Scientist: The target is the retrovirus-related Pol polyprotein from transposon TNT 1-94, from Linum trigynum.

Target sequence: MSEGSSFAQVCIPKFDGDFDHWSLLMENLLRSKEYWGVVSDGFKEPGEGEELTDAKSKRLEELKLKDLKAKNYLFSSIDKVILKTITKKRTAKELWDSMRVKYQGSARVQKAQLQDLRRILNSLR

Starting nanobody, numbered sequentially along the chain: QVQLQESGGGLVQAGGSLRLSCAASGSTSEPILMGWYRQAPGKQREFVAISIQEDTVLAGSVKGRFTISRDNAKNTVYLQMNSLEPEDTAVYYCNVDVQGKEYWGQGTQVTVSA

In silico complex, binder last:
């Protein structure tokens, strides 16, 4: 029988301005691929002139590969126009942190506006 | 549906060079991740090089000898292989990810003779 077509397509959350919701869904996706660690914690690059053992060098390659694969999902989830406004995006951690700094406050404002509207709608005379 | 067209393989003597290319077509979205894997006879498929935008990672066994690059206007990824060794003999597969869906090329044979 033919290979591999039983693979489910990954559903990538799309950023729509609600960082809190997007980040929860995106963290779950990244955890399911075992990429969340490099996104949340990053990884340490060797210092100038630092020699690495073969084992440490291989581990660093694995982390860099995970970083690029995580960036693939993050870039796929964010509109290209928005991505162009973000300067710190060399690593997955940098991109994630930049998104949080830039957009987390707007989610709180949106939540407050919705609560005020609910309060108005729920008021009886 | 995305289709991948690989080219550039062949027979080369040790110390020689080859340039592989892989063009992605049929996508409504630009591929973000493009890269190369290889599989030698009797071995498992292994990572060679991956590119996302301007960032790249190369396997340690090819670092310094291979370079990956892209032409995003043509949705094409290249693998420049220099200083080839017999151990580089393998089928090289293009790998592309578009919006979370992974695509693989049919493979191109690279043979490096002593």

Colleague: Every structure and binding outcome we discuss is computed, not measured.

Scientist: Does V57L, in the binder's CDR2, weaken binding?

Colleague: No, it is predicted to strengthen it. The binder's Val57 rests against Lys64 and Leu68 on a target helix. Leucine keeps both contacts and also reaches target Leu65, so its extra carbon probably helps cover this nonpolar patch. The V57L variant becomes the reference, the design on which we build and against which we compare.

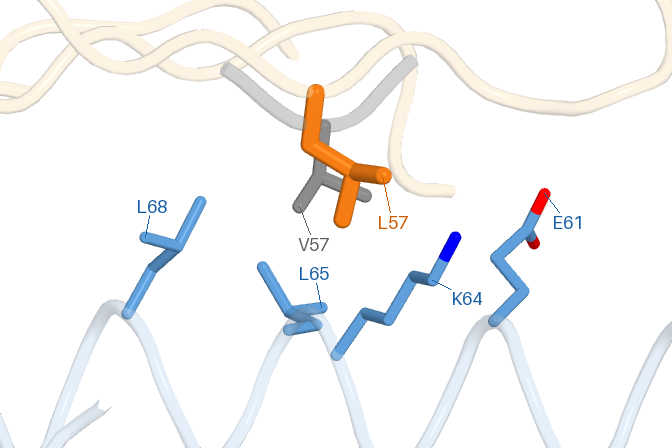
V57L is shown with target Glu61, Lys64, Leu65 and Leu68, with the old side chain gray, the new one orange and target residues blue. These views use one predicted model apiece and draw its polar contacts as dashes; the discussion ignores those that don't recur across predictions.

Scientist: Is it true that adding A59F, also in CDR2, gives a poorer binder than the reference?

Colleague: Yes, predicted binding is far poorer. The binder's Ala59 only grazes target Glu61, whereas phenylalanine lies against both Glu61 and Leu65. Meanwhile, binder Leu33 loses its contact with target Lys69. The ring may be too bulky to fit without shifting the rest of the interface, so we keep alanine.

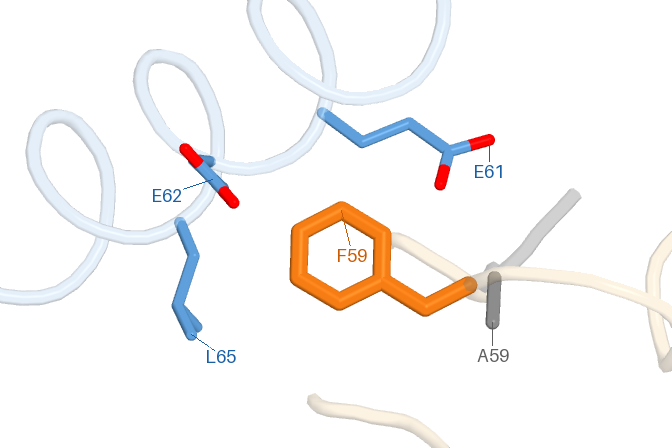
A59F is shown with target Glu61, Glu62 and Leu65.

Scientist: How would you categorise E102Y in CDR3: affinity-enhancing, affinity-reducing or affinity-neutral?

Colleague: Strongly affinity-reducing, in the prediction. Neither glutamate nor tyrosine makes a lasting contact with the target here. Elsewhere, binder Lys101 picks up target Gln9, and binder Leu33 parts from target Lys69. These changes don't readily explain so large a drop. The binder keeps Glu102.

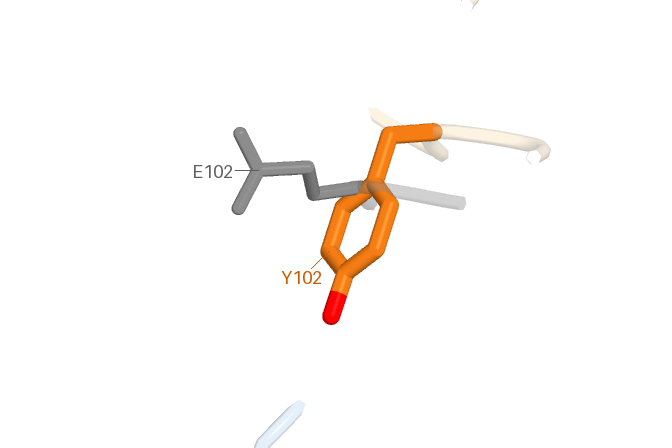
E102Y is shown with no target residue near enough to be drawn.

Scientist: Does D55L in CDR2 weaken binding?

Colleague: Yes, modelled binding falls sharply. The binder's Asp55 sits against target Leu68 and forms a salt bridge with target Lys71. Leucine touches both residues but has no negative charge to pair with the lysine. Nonpolar contact apparently cannot replace that pairing, and the mutation is dropped.

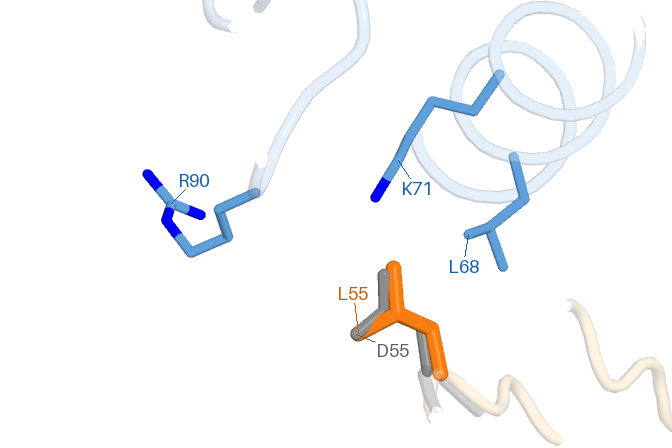
D55L is shown with target Leu68, Lys71 and Arg90.

Scientist: And does the D55P variant bind more poorly than the reference?

Colleague: Yes, it is predicted to. Proline only brushes target Leu68 and Lys71, and binder Gln53 loses its contact with target Phe75. Proline also restricts the backbone, which could alter the loop. Both replacements remove the salt bridge, making that the likeliest shared cause. Asp55 stays in the binder.

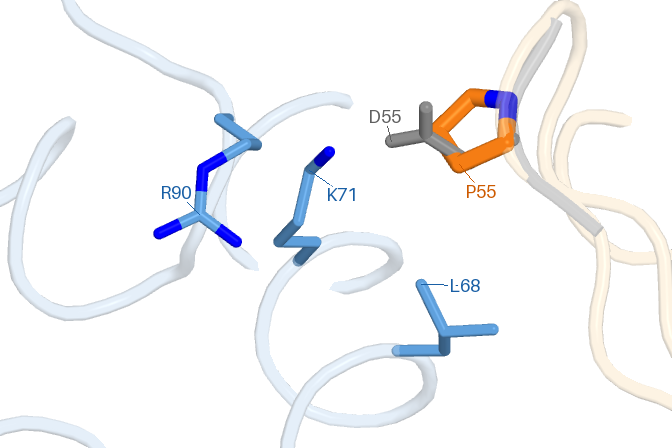
D55P is shown with target Leu68, Lys71 and Arg90.

Scientist: Is I32L in CDR1 enhancing, reducing or neutral for affinity?

Colleague: Neutral, as computed. Leucine lies against target Phe75 and Ser76 just as isoleucine does, although binder Asp97 loses its close packing with target Asn72. The two equally sized nonpolar side chains seem to serve about equally well, so the reference is unchanged.

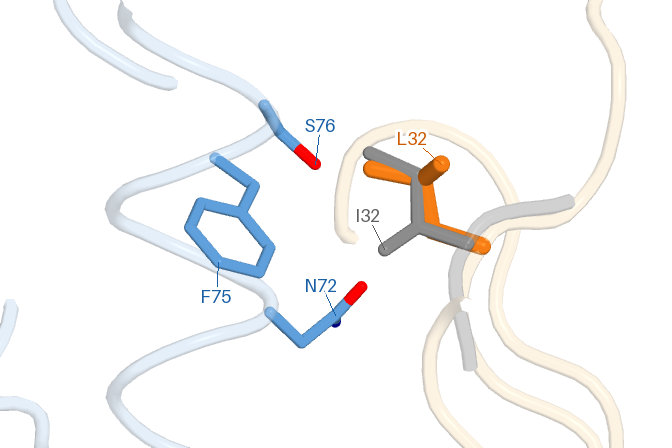
I32L is shown with target Asn72, Phe75 and Ser76.

Scientist: Does I52L in CDR2 weaken binding?

Colleague: No, predicted binding is stronger. In the reference, binder Ile52 contacts target Leu68, Asn72 and Phe75. Leucine holds these and adds target Lys71, which isoleucine also reaches in the starting design. CDR1 adjusts too, with binder Pro31 taking over from Ile32 against target Phe75 and Ser76, while binder Asp97 fits less closely against target Asn72. Moving the side chain's branch point may improve the fit along the helix. The reference now carries V57L/I52L.

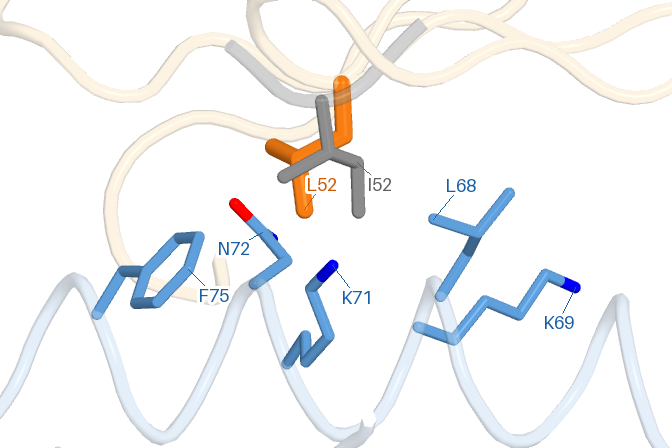
I52L is shown with target Leu68, Lys69, Lys71, Asn72 and Phe75.

Scientist: Would you say that D97A, in CDR3, makes a poorer binder than this new reference?

Colleague: No, predicted binding is comparable. The binder's Asp97 forms a hydrogen bond with target Asn72, and with alanine there is a backbone hydrogen bond to the same residue. That suggests the carboxylate is dispensable while a polar link survives. With nothing gained, we keep aspartate.

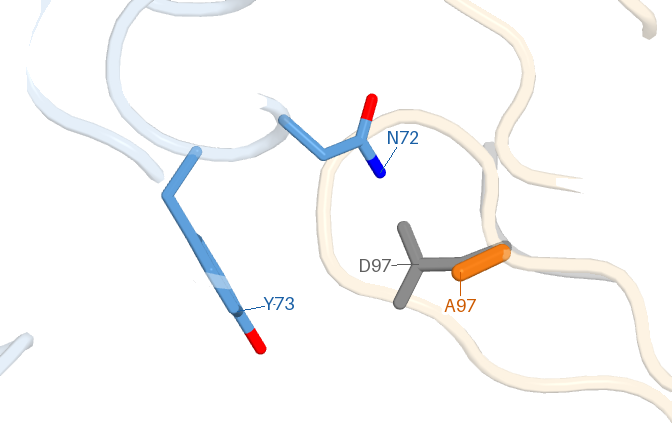
D97A is shown with target Asn72 and Tyr73.

Scientist: Which category fits Q99N, also in CDR3: enhancing, reducing or neutral?

Colleague: It is expected to be affinity-neutral. In the reference, binder Gln99 only skims target Val10, Ile12 and Ser76. The shorter asparagine forms a hydrogen bond with target Lys14. This may bring little because both partners could otherwise bond with water. The mutation is not carried forward.

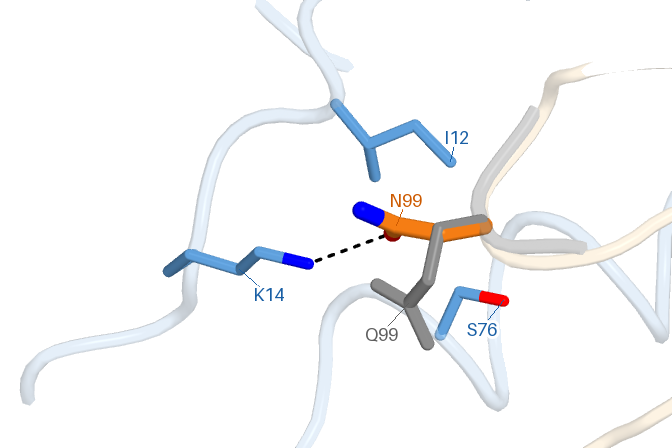
Q99N is shown with target Ile12, Lys14 and Ser76.

Scientist: Does D97N weaken binding?

Colleague: No, modelled binding looks unaffected. Asparagine has nearly the shape of aspartate without the charge, and it keeps the hydrogen bond to target Asn72. As with alanine, the implication is that binder position 97 needs no negative charge. The reference stands.

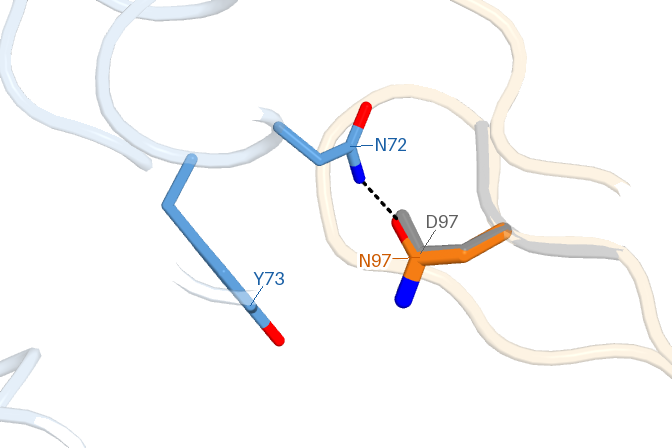
D97N is shown with target Asn72 and Tyr73.

Scientist: Is it true that the G100R variant, altered in CDR3, binds more poorly than the reference?

Colleague: Yes, far more poorly, according to the prediction. The binder's Gly100 makes only glancing contact with target Val10, Ile12 and Tyr73. Arginine settles against Ile12, but brings a long, charged side chain to a largely nonpolar patch. Its bulk, its charge or the loss of glycine's backbone freedom could be responsible. We keep glycine.

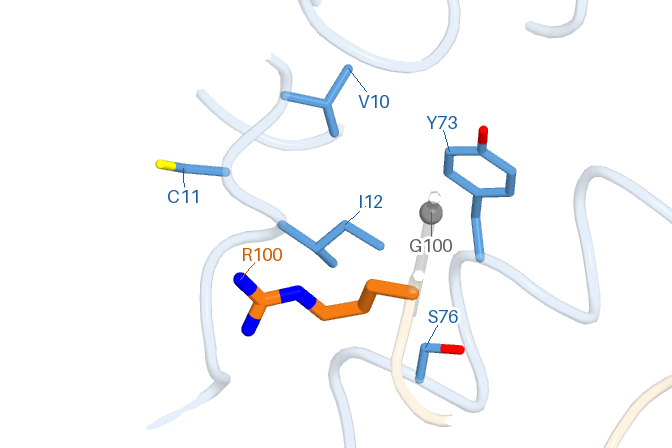
G100R is shown with target Val10, Cys11, Ile12, Tyr73 and Ser76.

Scientist: How would you categorise the effect of A59S on affinity?

Colleague: It is predicted to be neutral. Serine, like alanine, hardly meets target Glu61. Set beside the phenylalanine variant, this suggests that binder position 59 accepts a small side chain, polar or not, more readily than a large one. Alanine remains.

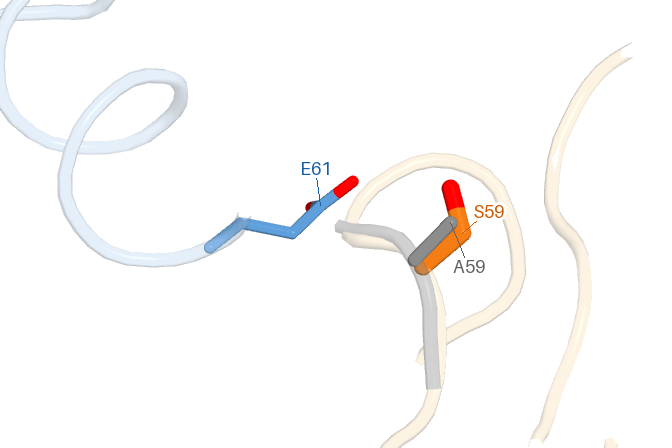
A59S is shown with target Glu61.

Scientist: Does L52V weaken binding?

Colleague: No, computed binding is about the same. Valine touches target Leu68, Lys71, Asn72 and Phe75, as leucine does. Binder Ile32 replaces Pro31 against target Phe75 and Ser76, and binder Leu57 regains a contact with target Leu68 that is absent from the current reference.

Valine branches next to the backbone, like isoleucine, so neither branching nor the Pro31 arrangement alone seems to explain the predicted gain from I52L. The contacts leave that unresolved, and we keep leucine.

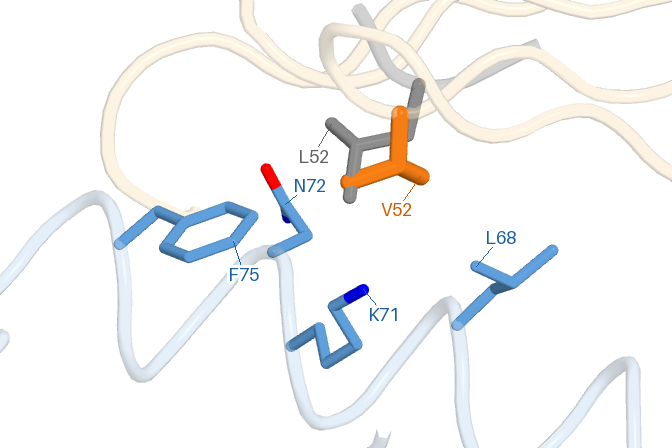
L52V is shown with target Leu68, Lys71, Asn72 and Phe75.

Scientist: In your view, does I50L in CDR2 give a poorer binder than the reference?

Colleague: No, the two are predicted to bind comparably. The binder's Ile50 leans on target Leu65, whereas leucine turns to target Leu68. Binder Leu33 also trades target Lys69 for Leu68, and binder Asp55 loses its contact with that leucine. The packing seems to be redistributed without net benefit, so isoleucine stays. This also cautions against blaming the A59F and E102Y outcomes solely on their lost contact with target Lys69.

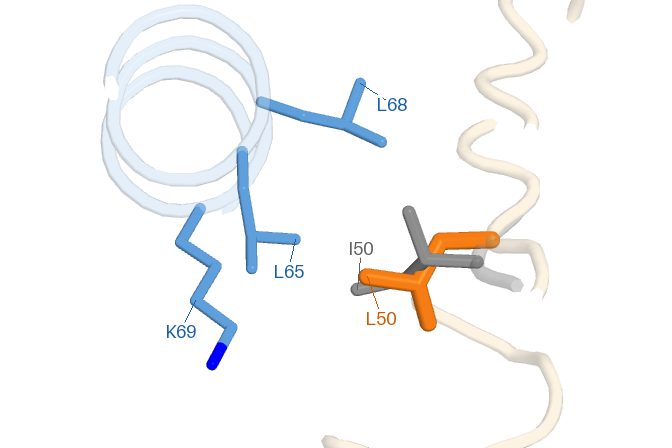
I50L is shown with target Leu65, Leu68 and Lys69.

Scientist: Is D97H affinity-enhancing, affinity-reducing or affinity-neutral?

Colleague: Affinity-reducing, as modelled. Histidine loses the hydrogen bond to target Asn72 and scarcely reaches that residue. Elsewhere, binder Pro31 leaves target Phe75 and Ser76, binder Ile32 meets Phe75, and binder Leu57 replaces Asp55 against target Leu68. Aspartate, alanine and asparagine all allow a hydrogen bond to target Asn72, so its loss to the bulkier ring is a plausible cause. We keep aspartate.

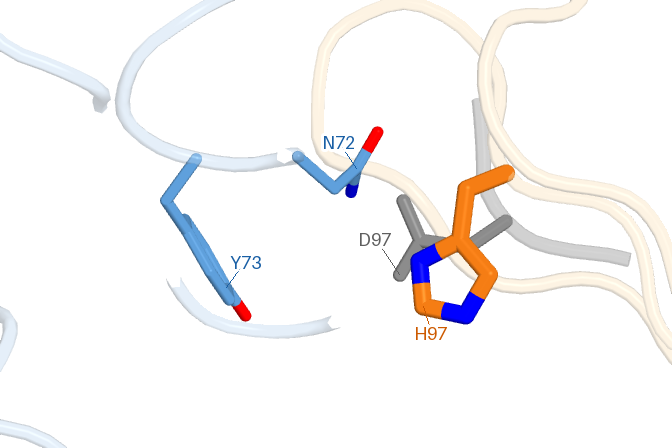
D97H is shown with target Asn72 and Tyr73.

Scientist: Does G100Q weaken binding?

Colleague: Yes, it is predicted to. Glutamine rests on target Ile12 and Tyr73, which the binder's glycine only grazes, but the added contact brings no benefit. Since glutamine is uncharged, charge cannot explain both this outcome and that of arginine. More likely, the loop needs glycine's small size or flexibility. The mutation is dropped.

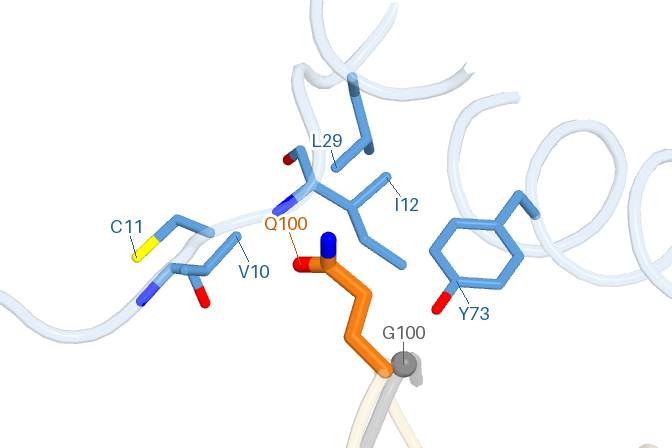
G100Q is shown with target Val10, Cys11, Ile12, Leu29 and Tyr73.

Scientist: Which design is best overall?

Colleague: The I52L/V57L variant, which is predicted to bind far better than the starting nanobody and has a confidently modelled interface.

Its sequence is: QVQLQESGGGLVQAGGSLRLSCAASGSTSEPILMGWYRQAPGKQREFVAISLQEDTLLAGSVKGRFTISRDNAKNTVYLQMNSLEPEDTAVYYCNVDVQGKEYWGQGTQVTVSA

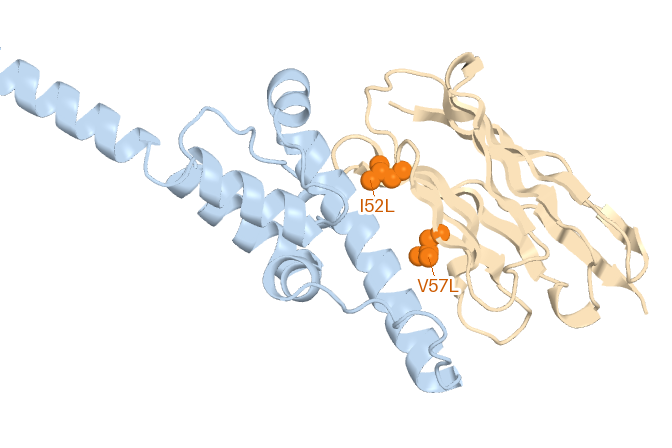
The whole final complex is shown with the target pale blue, the binder pale orange and the I52L/V57L side chains as orange spheres.

Scientist: What does this target want from a binder?

Colleague: The predictions favor nonpolar side chains of moderate size along the target's helical surface from Glu61 to Ser76, with CDR2 at the center. Binder Leu57 covers target Lys64 and Leu65, leucine or valine at binder position 52 meets target Leu68, Lys71, Asn72 and Phe75, and isoleucine or leucine serves at position 50. Around them, binder Pro31 and Gln53 contact target Phe75, and binder Leu33 contacts target Lys69 and Asn72. The framework takes part too, though no variant tests it: binder Phe47 lies against target Glu61 and Leu65, while binder Tyr37 and Gly60 form hydrogen bonds with target Lys69 and Glu61, respectively.

Among polar contacts, the predictions favor keeping binder Asp55 paired with target Lys71, and a compact residue at binder position 97 that allows a hydrogen bond to target Asn72. They also favor alanine or serine at binder position 59 and glycine at 100. They argue against removing the salt bridge, putting histidine at 97, exchanging Glu102 for tyrosine, or adding large side chains at 59 or 100, even when those touch more of the target.